Scientist: The target is an aspartyl-tRNA amidotransferase from Candidatus Magasanikbacteria, possibly just one domain of it, and the binder is an 89-residue miniprotein.

Target sequence: MSIRNDSKIMSLKVILLEDQKAAMKARDSEKLSVLRMLASEIKNKEIDAKQELDDSAIIKVIGSQVKKLKDALQDFVSAGRSDLQEQTQKEIEILNAYLPEQMSEEKLRELVMNIIAEVSANGKEDFPKVMGLAMQRTQGVADGNQVKEIVMQLLET

Starting design: MKKKNKDDDEKYEKIKEEVLEEIEEFLEIFRENGGSPEYSFSTLKFLAKRAVYRVPEEYDVEYNEETEIIYDFAIKYIKYRLKEIKKKQ

Predicted starting complex, target first:
Amino acid sequence: MSIRNDSKIMSLKVILLEDQKAAMKARDSEKLSVLRMLASEIKNKEIDAKQELDDSAIIKVIGSQVKKLKDALQDFVSAGRSDLQEQTQKEIEILNAYLPEQMSEEKLRELVMNIIAEVSANGKEDFPKVMGLAMQRTQGVADGNQVKEIVMQLLET
Amino acid sequence: MKKKNKDDDEKYEKIKEEVLEEIEEFLEIFRENGGSPEYSFSTLKFLAKRAVYRVPEEYDVEYNEETEIIYDFAIKYIKYRLKEIKKKQ
């Protein structure tokens, strides 16, 4: 492997900064605003934590923003606002490009089974507790509907 | 005649106006969908932040102290409007 190509070991924070600069140079205002807002949220989290965020923590921030955009998207769709729907979907796509490959169903089932054992869950009355922990632990790496389905399946048995 | 240094003030007033108009659109959408005040505030706060990063780009304005003031005003505006809507229930 050539020693001339060191950029492949860049952190997610550096990648986001470089893409922000590239979006500015390309005059891609939509991507630029998304990346600037993301950078602001990362900085706010770093101030609160009094330490820099690693890639895992940044992925959780991105996942949180994607979730909020998807929630708003549902409202825009219900209102028949195709303009807001298109804008919001494009922003979701921009952020999704930075998320890791999604967790396999097999790994997600294992994670949920471990949560169920951790809290000694035994039935559907435990759904809110198990679901809350599962969503927290899969932010950015699993689809929320898929998580819901697996939690429901595993609590039924 | 108007003073020449008002061009910057006019630009920020247009940005503020556009951000507040978007907030009113979101408020109307969320109210029609039956959203709770707690959910609506969290979502509206996020959307207001998104607007103060997006709208200024249309005017070649980067996020700065003036757009931060607009964001702070937008948050107070959202709180006021949600409180007003809750009283009418």
């Amino acid at each position: 492997m050539s020693i001339r190509n060191d950029s492949k070991i860049m952190s997610l924070k550096v990648i986001l900064l470089e893409d922000q600069k590239a979006a500015m140079k390309a005059r891609d205002s939509e991507k630029l605003s998304v990346l600037r807002m993301l950078a602001s949220e990362i900085k706010n989290k770093e101030i609160d934590a009094k330490q820099e965020l690693d890639d895992s923590a940044i992925i959780k921030v991105i996942g949180s923003q994607v979730k909020k955009l998807k929630d708003a998207l549902q409202d825009f769709v219900s209102a028949g606002r195709s303009d807001l729907q298109e804008q919001t979907q494009k922003e979701i796509e921009i952020l999704n490009a930075y998320l890791p490959e999604q967790m396999s169903e097999e790994k997600l089932r294992e994670l949920v089974m471990n949560i169920i054992a951790e809290v000694s869950a035994n039935g559907k009355e435990d759904f809110p507790k198990v679901m809350g922990l599962a969503m927290q632990r899969t932010q950015g790496v699993a689809d929320g509907n898929q998580v819901k389905e697996i939690v429901m399946q595993l609590l039924e048995t | 005649m108007k003073k020449k240094n008002k061009d910057d003030d006019e630009k920020y007033e247009k940005i503020k106006e556009e951000v507040l108009e978007e907030i009113e659109e979101f408020l109307e959408i969320f109210r029609e969908n039956g959203g709770s005040p707690e959910y609506s505030f969290s979502t509206l706060k996020f959307l207001a932040k998104r607007a103060v990063y997006r709208v200024p780009e249309e005017y070649d304005v980067e996020y700065n102290e003036e757009t931060e003031i607009i964001y702070d005003f937008a948050i107070k505006y959202i709180k006021y409007r949600l409180k007003e809507i809750k009283k009418k229930q």

How does the binder sit?

Colleague: All the structures and binding effects here are computed, not measured in a laboratory. The binder lays its first two helices against a mostly helical site. From helix 1, Phe26, Ile29 and Phe30 cover a patch formed by the target's Asp75, Phe76, Ala79 and Leu84, while Glu25 pairs with the target's Arg81. The binder's Asn33 and Tyr39 both hydrogen-bond to that Asp75.

Along helix 2, Phe46, Lys49, Arg50 and Tyr53 gather around the target's Met37, and Arg50 forms a salt bridge with the target's Glu91. Farther on, the binder's Glu57 and the loop residue Glu62 pair with the target's Arg36. This design is our first reference, the best so far, on which each round builds.

Scientist: Is F46E+E57Q something I'd regret ordering, binding-wise?

Colleague: Probably; predicted binding gets much worse. In the reference, the binder's Phe46 lies against the target's Met37, Gln65, Lys68 and Leu69, and its Glu57 pairs with the target's Arg36. The variant has no reliable placement, so its contacts are unknown. A carboxylate beside methionine and leucine could be costly, as could losing the salt bridge, but this round cannot separate the two.

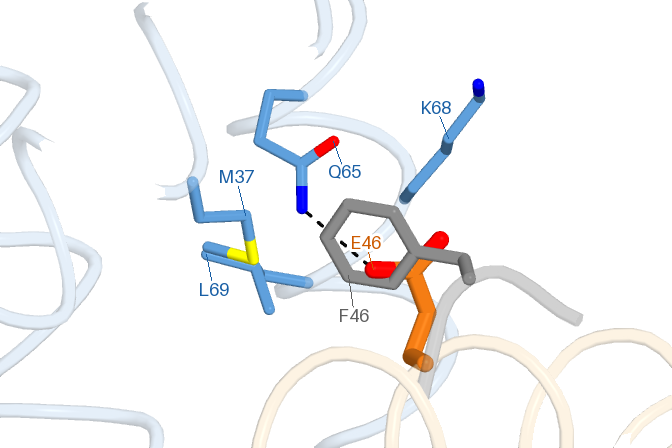
Close-up of F46E near the target's Met37, Gln65, Lys68 and Leu69, with the old side chain gray, the new one orange and target residues blue. Each close-up shows one of several predicted models, with close polar atoms joined by dashes; only those that persist from model to model count as bonds in the text.

Scientist: R50F: keep or toss, binding-wise?

Colleague: Toss; computed binding worsens sharply, and no convincing complex emerges. The binder's Arg50, on helix 2, does two jobs: its hydrocarbon stem touches the target's Met37 and Leu69, and its charged tip pairs with the target's Glu91. Phenylalanine offers nonpolar surface but no charge, which may be the problem.

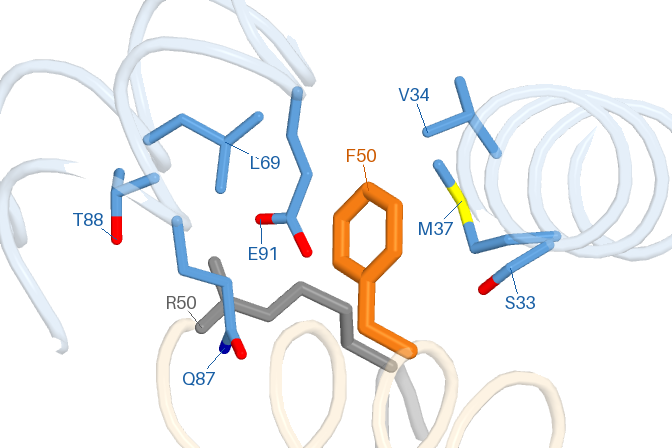
Close-up of R50F with the target's Met37, Leu69, Thr88 and Glu91.

Scientist: Does the F46Q+R50F variant show enhanced affinity over the reference?

Colleague: No, predicted affinity is greatly diminished. The binder shifts, and both positions leave the target's Met37. Its Gln46 now meets the target's Leu69, Ala72 and Phe76 and hydrogen-bonds to Glu91, while its Phe50 lies against the target's Phe76, Gln87, Thr88 and Glu91.

Elsewhere, the binder's Thr43 gains a hydrogen bond to the target's Asp75, and its Phe26 reaches the target's Ala79 and Arg81. But the binder's Glu25 loses its salt bridge, and its Ile29 leaves the target's Asp75 and Phe76. The new contacts apparently don't repay the lost ones.

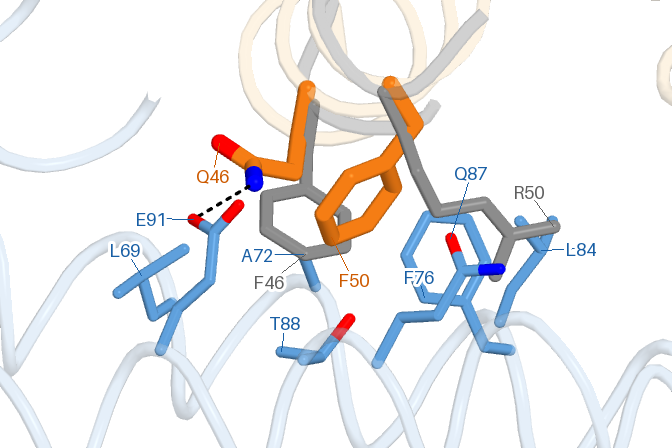
Close-up of F46Q+R50F with the target's Leu69, Ala72, Phe76 and Glu91, the old binder laid onto the new pose.

Scientist: Suppose R50T were introduced into the binder. What would happen to its binding?

Colleague: It would probably weaken a great deal, and the prediction settles on no trustworthy pose. Threonine is short and neutral, so it presumably can neither cover the target's Met37 and Leu69 nor reach Glu91 as arginine does.

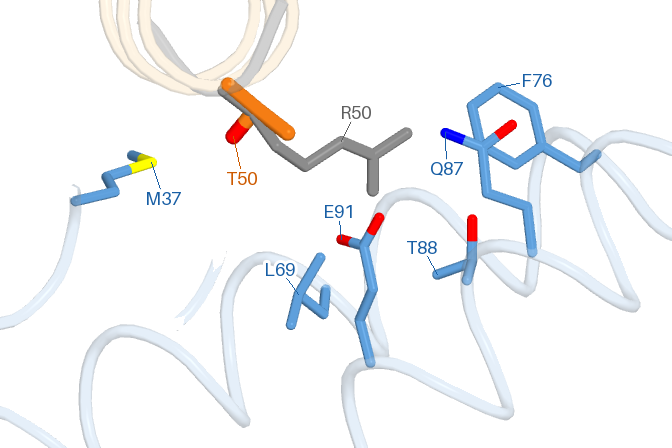
Close-up of R50T with the target's Met37, Leu69 and Glu91, the variant laid onto the earlier design's pose.

Scientist: Would I regret ordering Y39F+R50N?

Colleague: Probably; modelled binding is far worse, with the binder's placement uncertain. Phenylalanine at binder position 39 lacks the hydroxyl that bonds to the target's Asp75, and asparagine at 50 lacks the charge for the target's Glu91. Either could contribute, though the result fits the other neutral replacements at 50.

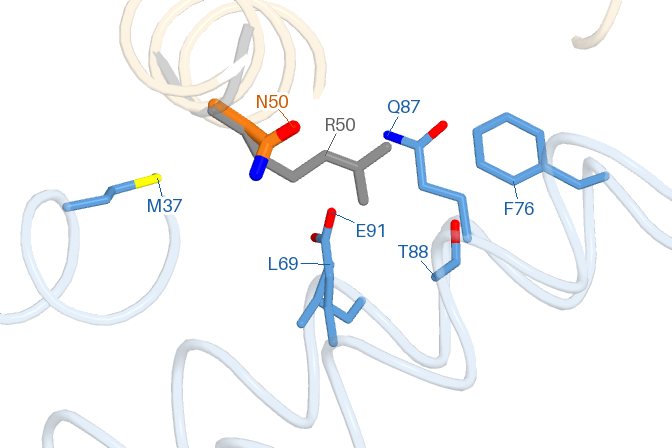
Close-up of R50N with the target's Met37, Leu69 and Glu91, the variant laid onto the earlier design's pose.

Scientist: Keep or toss R54Q+E57F?

Colleague: Toss; predicted binding worsens, though less drastically. The binder's Arg54 rests against the target's Gln87, whereas Gln54 touches the target's Ser33 and hydrogen-bonds to Gln87 and Glu91. The binder's Phe57 keeps contact with the target's Leu32 and adds Ser29, but gives up the salt bridge to Arg36. The binder's Arg50 also slips off the target's Leu69. Extra hydrogen bonds don't guarantee a gain, and neither replacement can be singled out.

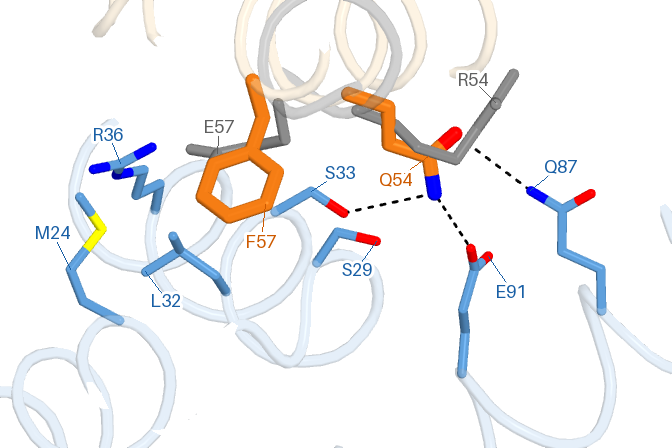
Close-up of R54Q+E57F with the target's Ser29, Leu32, Ser33, Arg36, Gln87 and Glu91.

Scientist: Does Y53F show enhanced affinity over the reference?

Colleague: Yes, predicted affinity is enhanced, and this becomes the reference. The binder's Tyr53, on helix 2, lies against the target's Arg36, Met37 and Ser40, and hydrogen-bonds to that serine. Phenylalanine keeps all three neighbors without the bond. Perhaps the hydroxyl costs more to strip of water than its bond returns. Elsewhere, the binder's Glu25 comes close to the target's like-charged Asp83, yet the design still gains.

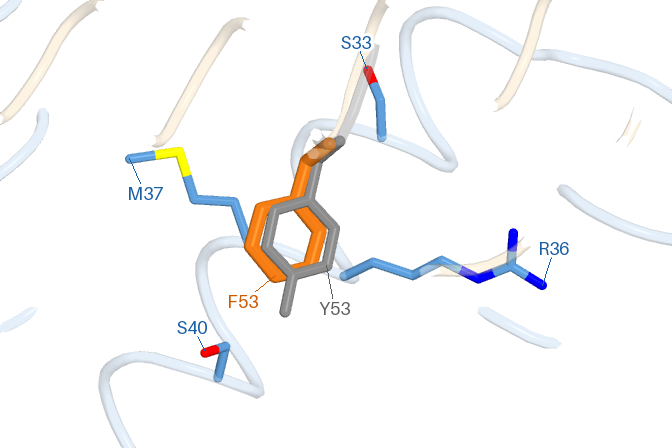
Close-up of Y53F with the target's Arg36, Met37 and Ser40.

Scientist: Suppose we introduced Y39W+F53S. What would happen to binding?

Colleague: It would be expected to weaken severely, with no dependable pose to inspect. Serine at binder position 53 removes the ring covering the target's Arg36, Met37 and Ser40. Tryptophan at 39 puts a larger ring where tyrosine bonds to the target's Asp75. Lost packing is a plausible cause, but added bulk could matter too.

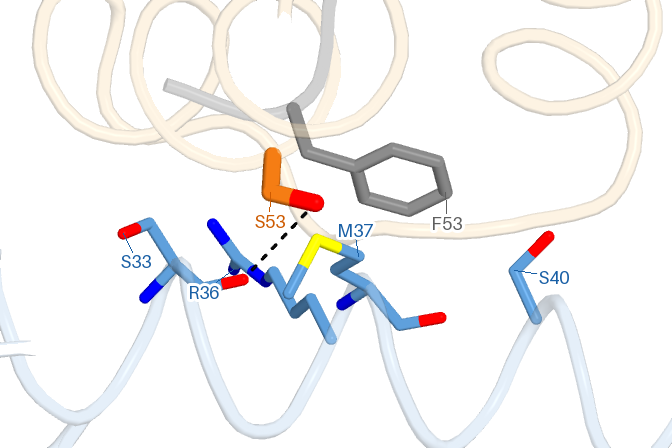
Close-up of F53S with the target's Arg36, Met37 and Ser40.

Scientist: Is F46T something I'd regret ordering?

Colleague: Probably; computed binding gets much worse, and the binder finds no clear seat. This time position 46 changes alone. Threonine is likely too small and polar to replace a ring spanning the target's Met37, Gln65, Lys68 and Leu69. That reading also fits the variants carrying glutamate or glutamine there.

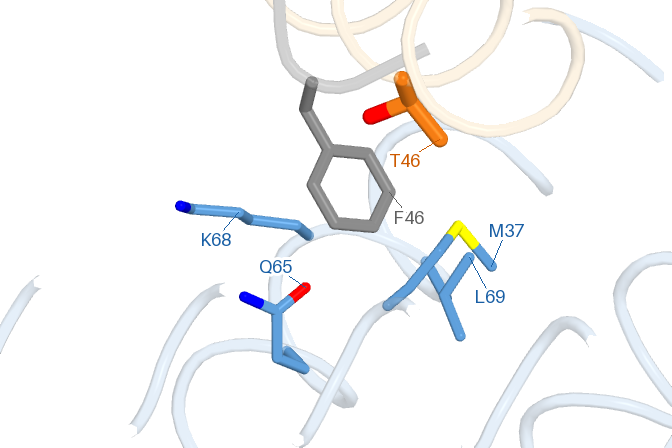
Close-up of F46T with the target's Met37, Gln65, Lys68 and Leu69.

Scientist: F53W: keep or toss?

Colleague: Toss; predicted binding falls steeply. The binder's Trp53 still touches the target's Arg36 and Met37, but loses Ser40. That small change hardly explains so large a drop. My inference is that the site suits a single ring and accommodates the wider indole poorly.

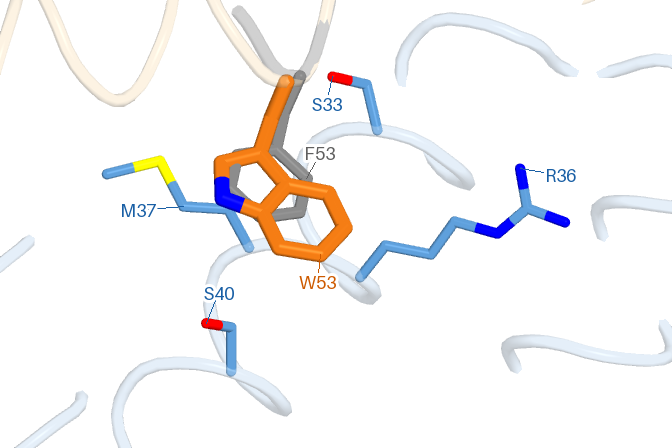
Close-up of F53W with the target's Arg36, Met37 and Ser40.

Scientist: Does the E25D+R54D variant show enhanced affinity?

Colleague: No, modelled affinity is much diminished, and the pose is unresolved. Aspartate shortens the binder's Glu25, perhaps straining its salt bridge with the target's Arg81. At binder position 54, it replaces the long, positive side chain beside the target's Gln87 with a short, negative one. This round doesn't say how much each matters.

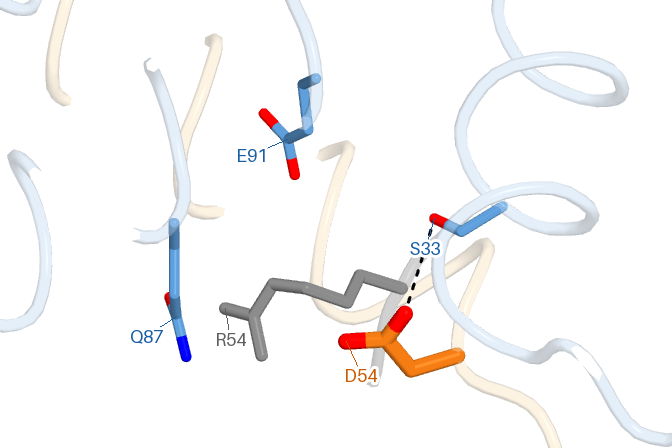
Close-up of R54D with the target's Ser33, Gln87 and Glu91.

Scientist: Suppose E57V were introduced. What would happen?

Colleague: Binding would likely improve, so the reference now carries Y53F+E57V. The binder's Glu57 touches the target's Leu32 and Ser33 and pairs with Arg36. Val57 sits against the target's Ser29 and Ser33, without a salt bridge. A compact, nonpolar side chain may fit this spot better, while the binder's Glu62 is still available to Arg36. It also suggests that losing this bridge is not, by itself, what hurts the variants with glutamine or phenylalanine at 57.

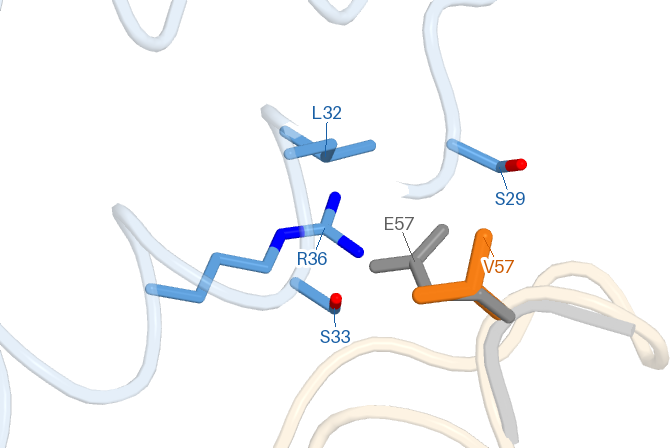
Close-up of E57V with the target's Ser29, Leu32, Ser33 and Arg36.

Scientist: Would I regret ordering N33R?

Colleague: Not really; predicted binding is essentially unchanged, and the reference keeps asparagine. The binder's Asn33, on helix 1, hydrogen-bonds to both the backbone and the side chain of the target's Asp75. Arginine instead lies against that aspartate and forms a salt bridge, apparently an even trade.

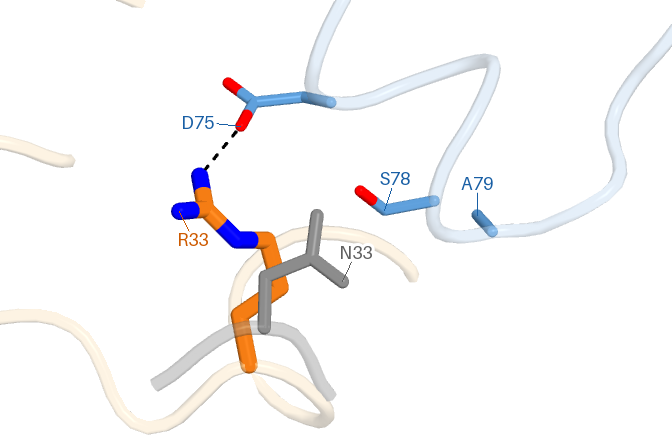
Close-up of N33R with the target's Asp75, Ser78 and Ala79.

Scientist: I75V: keep or toss, binding-wise?

Colleague: Either. Computed binding is about the same, so isoleucine stays. The binder's position 75 is on helix 3 and makes no lasting contact with the target in either form. The binder's Glu25 loses some packing against the target's Arg81, and its Val57 leaves the target's Ser33, with no evident cost.

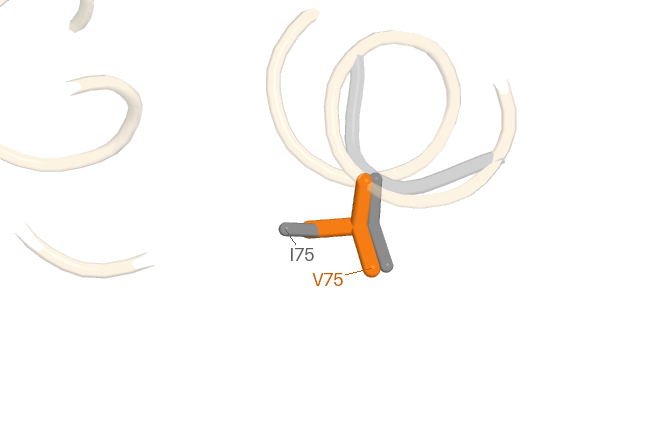
Close-up of I75V, with no target residue near enough to be drawn.

Scientist: Does Y39R+T43I show enhanced affinity over the reference?

Colleague: Yes, enhanced in the predictions, and both replacements join the reference. On helix 2, Arg39 turns tyrosine's hydrogen bond with the target's Asp75 into a salt bridge. The binder's Thr43 has no persistent target contact, whereas Ile43 reaches the target's Ala72. Charge pairing and added nonpolar contact both make chemical sense, but the credit belongs to the pair.

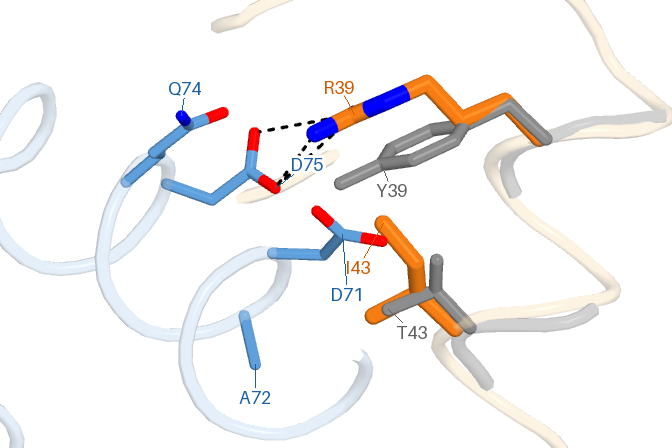
Close-up of Y39R+T43I with the target's Asp71, Ala72, Gln74 and Asp75.

Scientist: Suppose R54D were introduced on its own. What would happen to binding?

Colleague: It would probably weaken greatly. The binder's Arg54 lies against the target's Ser33 and Gln87, which aspartate only grazes, and the binder's Asn33 loses a hydrogen bond to the target's Asp75. Lost reach and a negative charge near the target's Glu91 may both contribute. This replacement could therefore be enough to explain the E25D+R54D result.

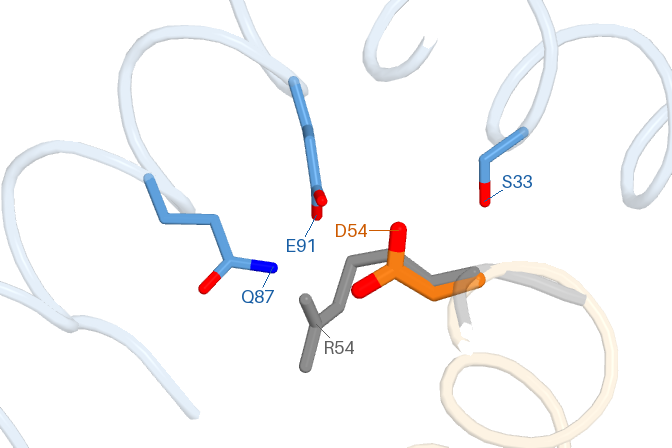
Close-up of R54D with the target's Ser33, Gln87 and Glu91.

Scientist: Is R50K something I'd regret ordering?

Colleague: Not really; predicted binding is comparable, and the reference keeps arginine. The binder's Lys50 preserves the contact with the target's Met37 and the salt bridge to Glu91. It gains the target's Leu69 but lacks arginine's hydrogen bond to Thr88, and the binder's Leu47 leaves the target's Ala72. Set beside phenylalanine, threonine and asparagine, this suggests that the position needs a positive charge on a long stem.

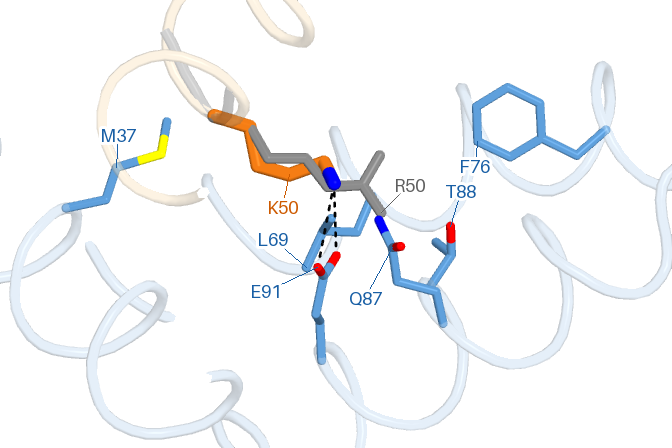
Close-up of R50K with the target's Met37, Leu69, Thr88 and Glu91.

Scientist: Which design comes out best overall?

Colleague: The one carrying Y39R+T43I+Y53F+E57V. It is predicted to bind far better than the starting design, and its interface is modelled with confidence.

Final design: MKKKNKDDDEKYEKIKEEVLEEIEEFLEIFRENGGSPERSFSILKFLAKRAVFRVPVEYDVEYNEETEIIYDFAIKYIKYRLKEIKKKQ

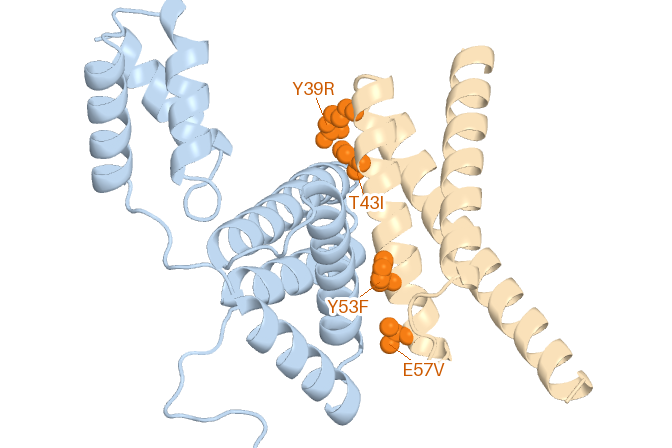
The whole final complex, with the target pale blue, the binder pale orange and the side chains that differ from the start as orange spheres.

Scientist: So what does this target want from a binder?

Colleague: The predictions favor a helix that surrounds the target's Met37 with phenylalanines at binder positions 46 and 53, plus arginine or lysine at 50 to reach the target's Glu91. They also favor arginine at binder position 54, beside the target's Ser33 and Gln87, and a compact valine at 57. Arginine at 39 and isoleucine at 43 are favored together, facing the target's Asp75 and Ala72.

On helix 1, asparagine and arginine serve about equally at 33. The binder's Phe26, Ile29 and Phe30 cover the patch around the target's Phe76, and its Glu25 and Glu62 pair with the target's Arg81 and Arg36, though none of these five is tested alone.

In the binder, the predictions argue against small or polar residues at 46, neutral ones at 50, tryptophan or probably serine at 53, and aspartate at 54. They don't reward every polar contact: at 53 and 57, giving one up for a well-fitting nonpolar side chain improves computed binding.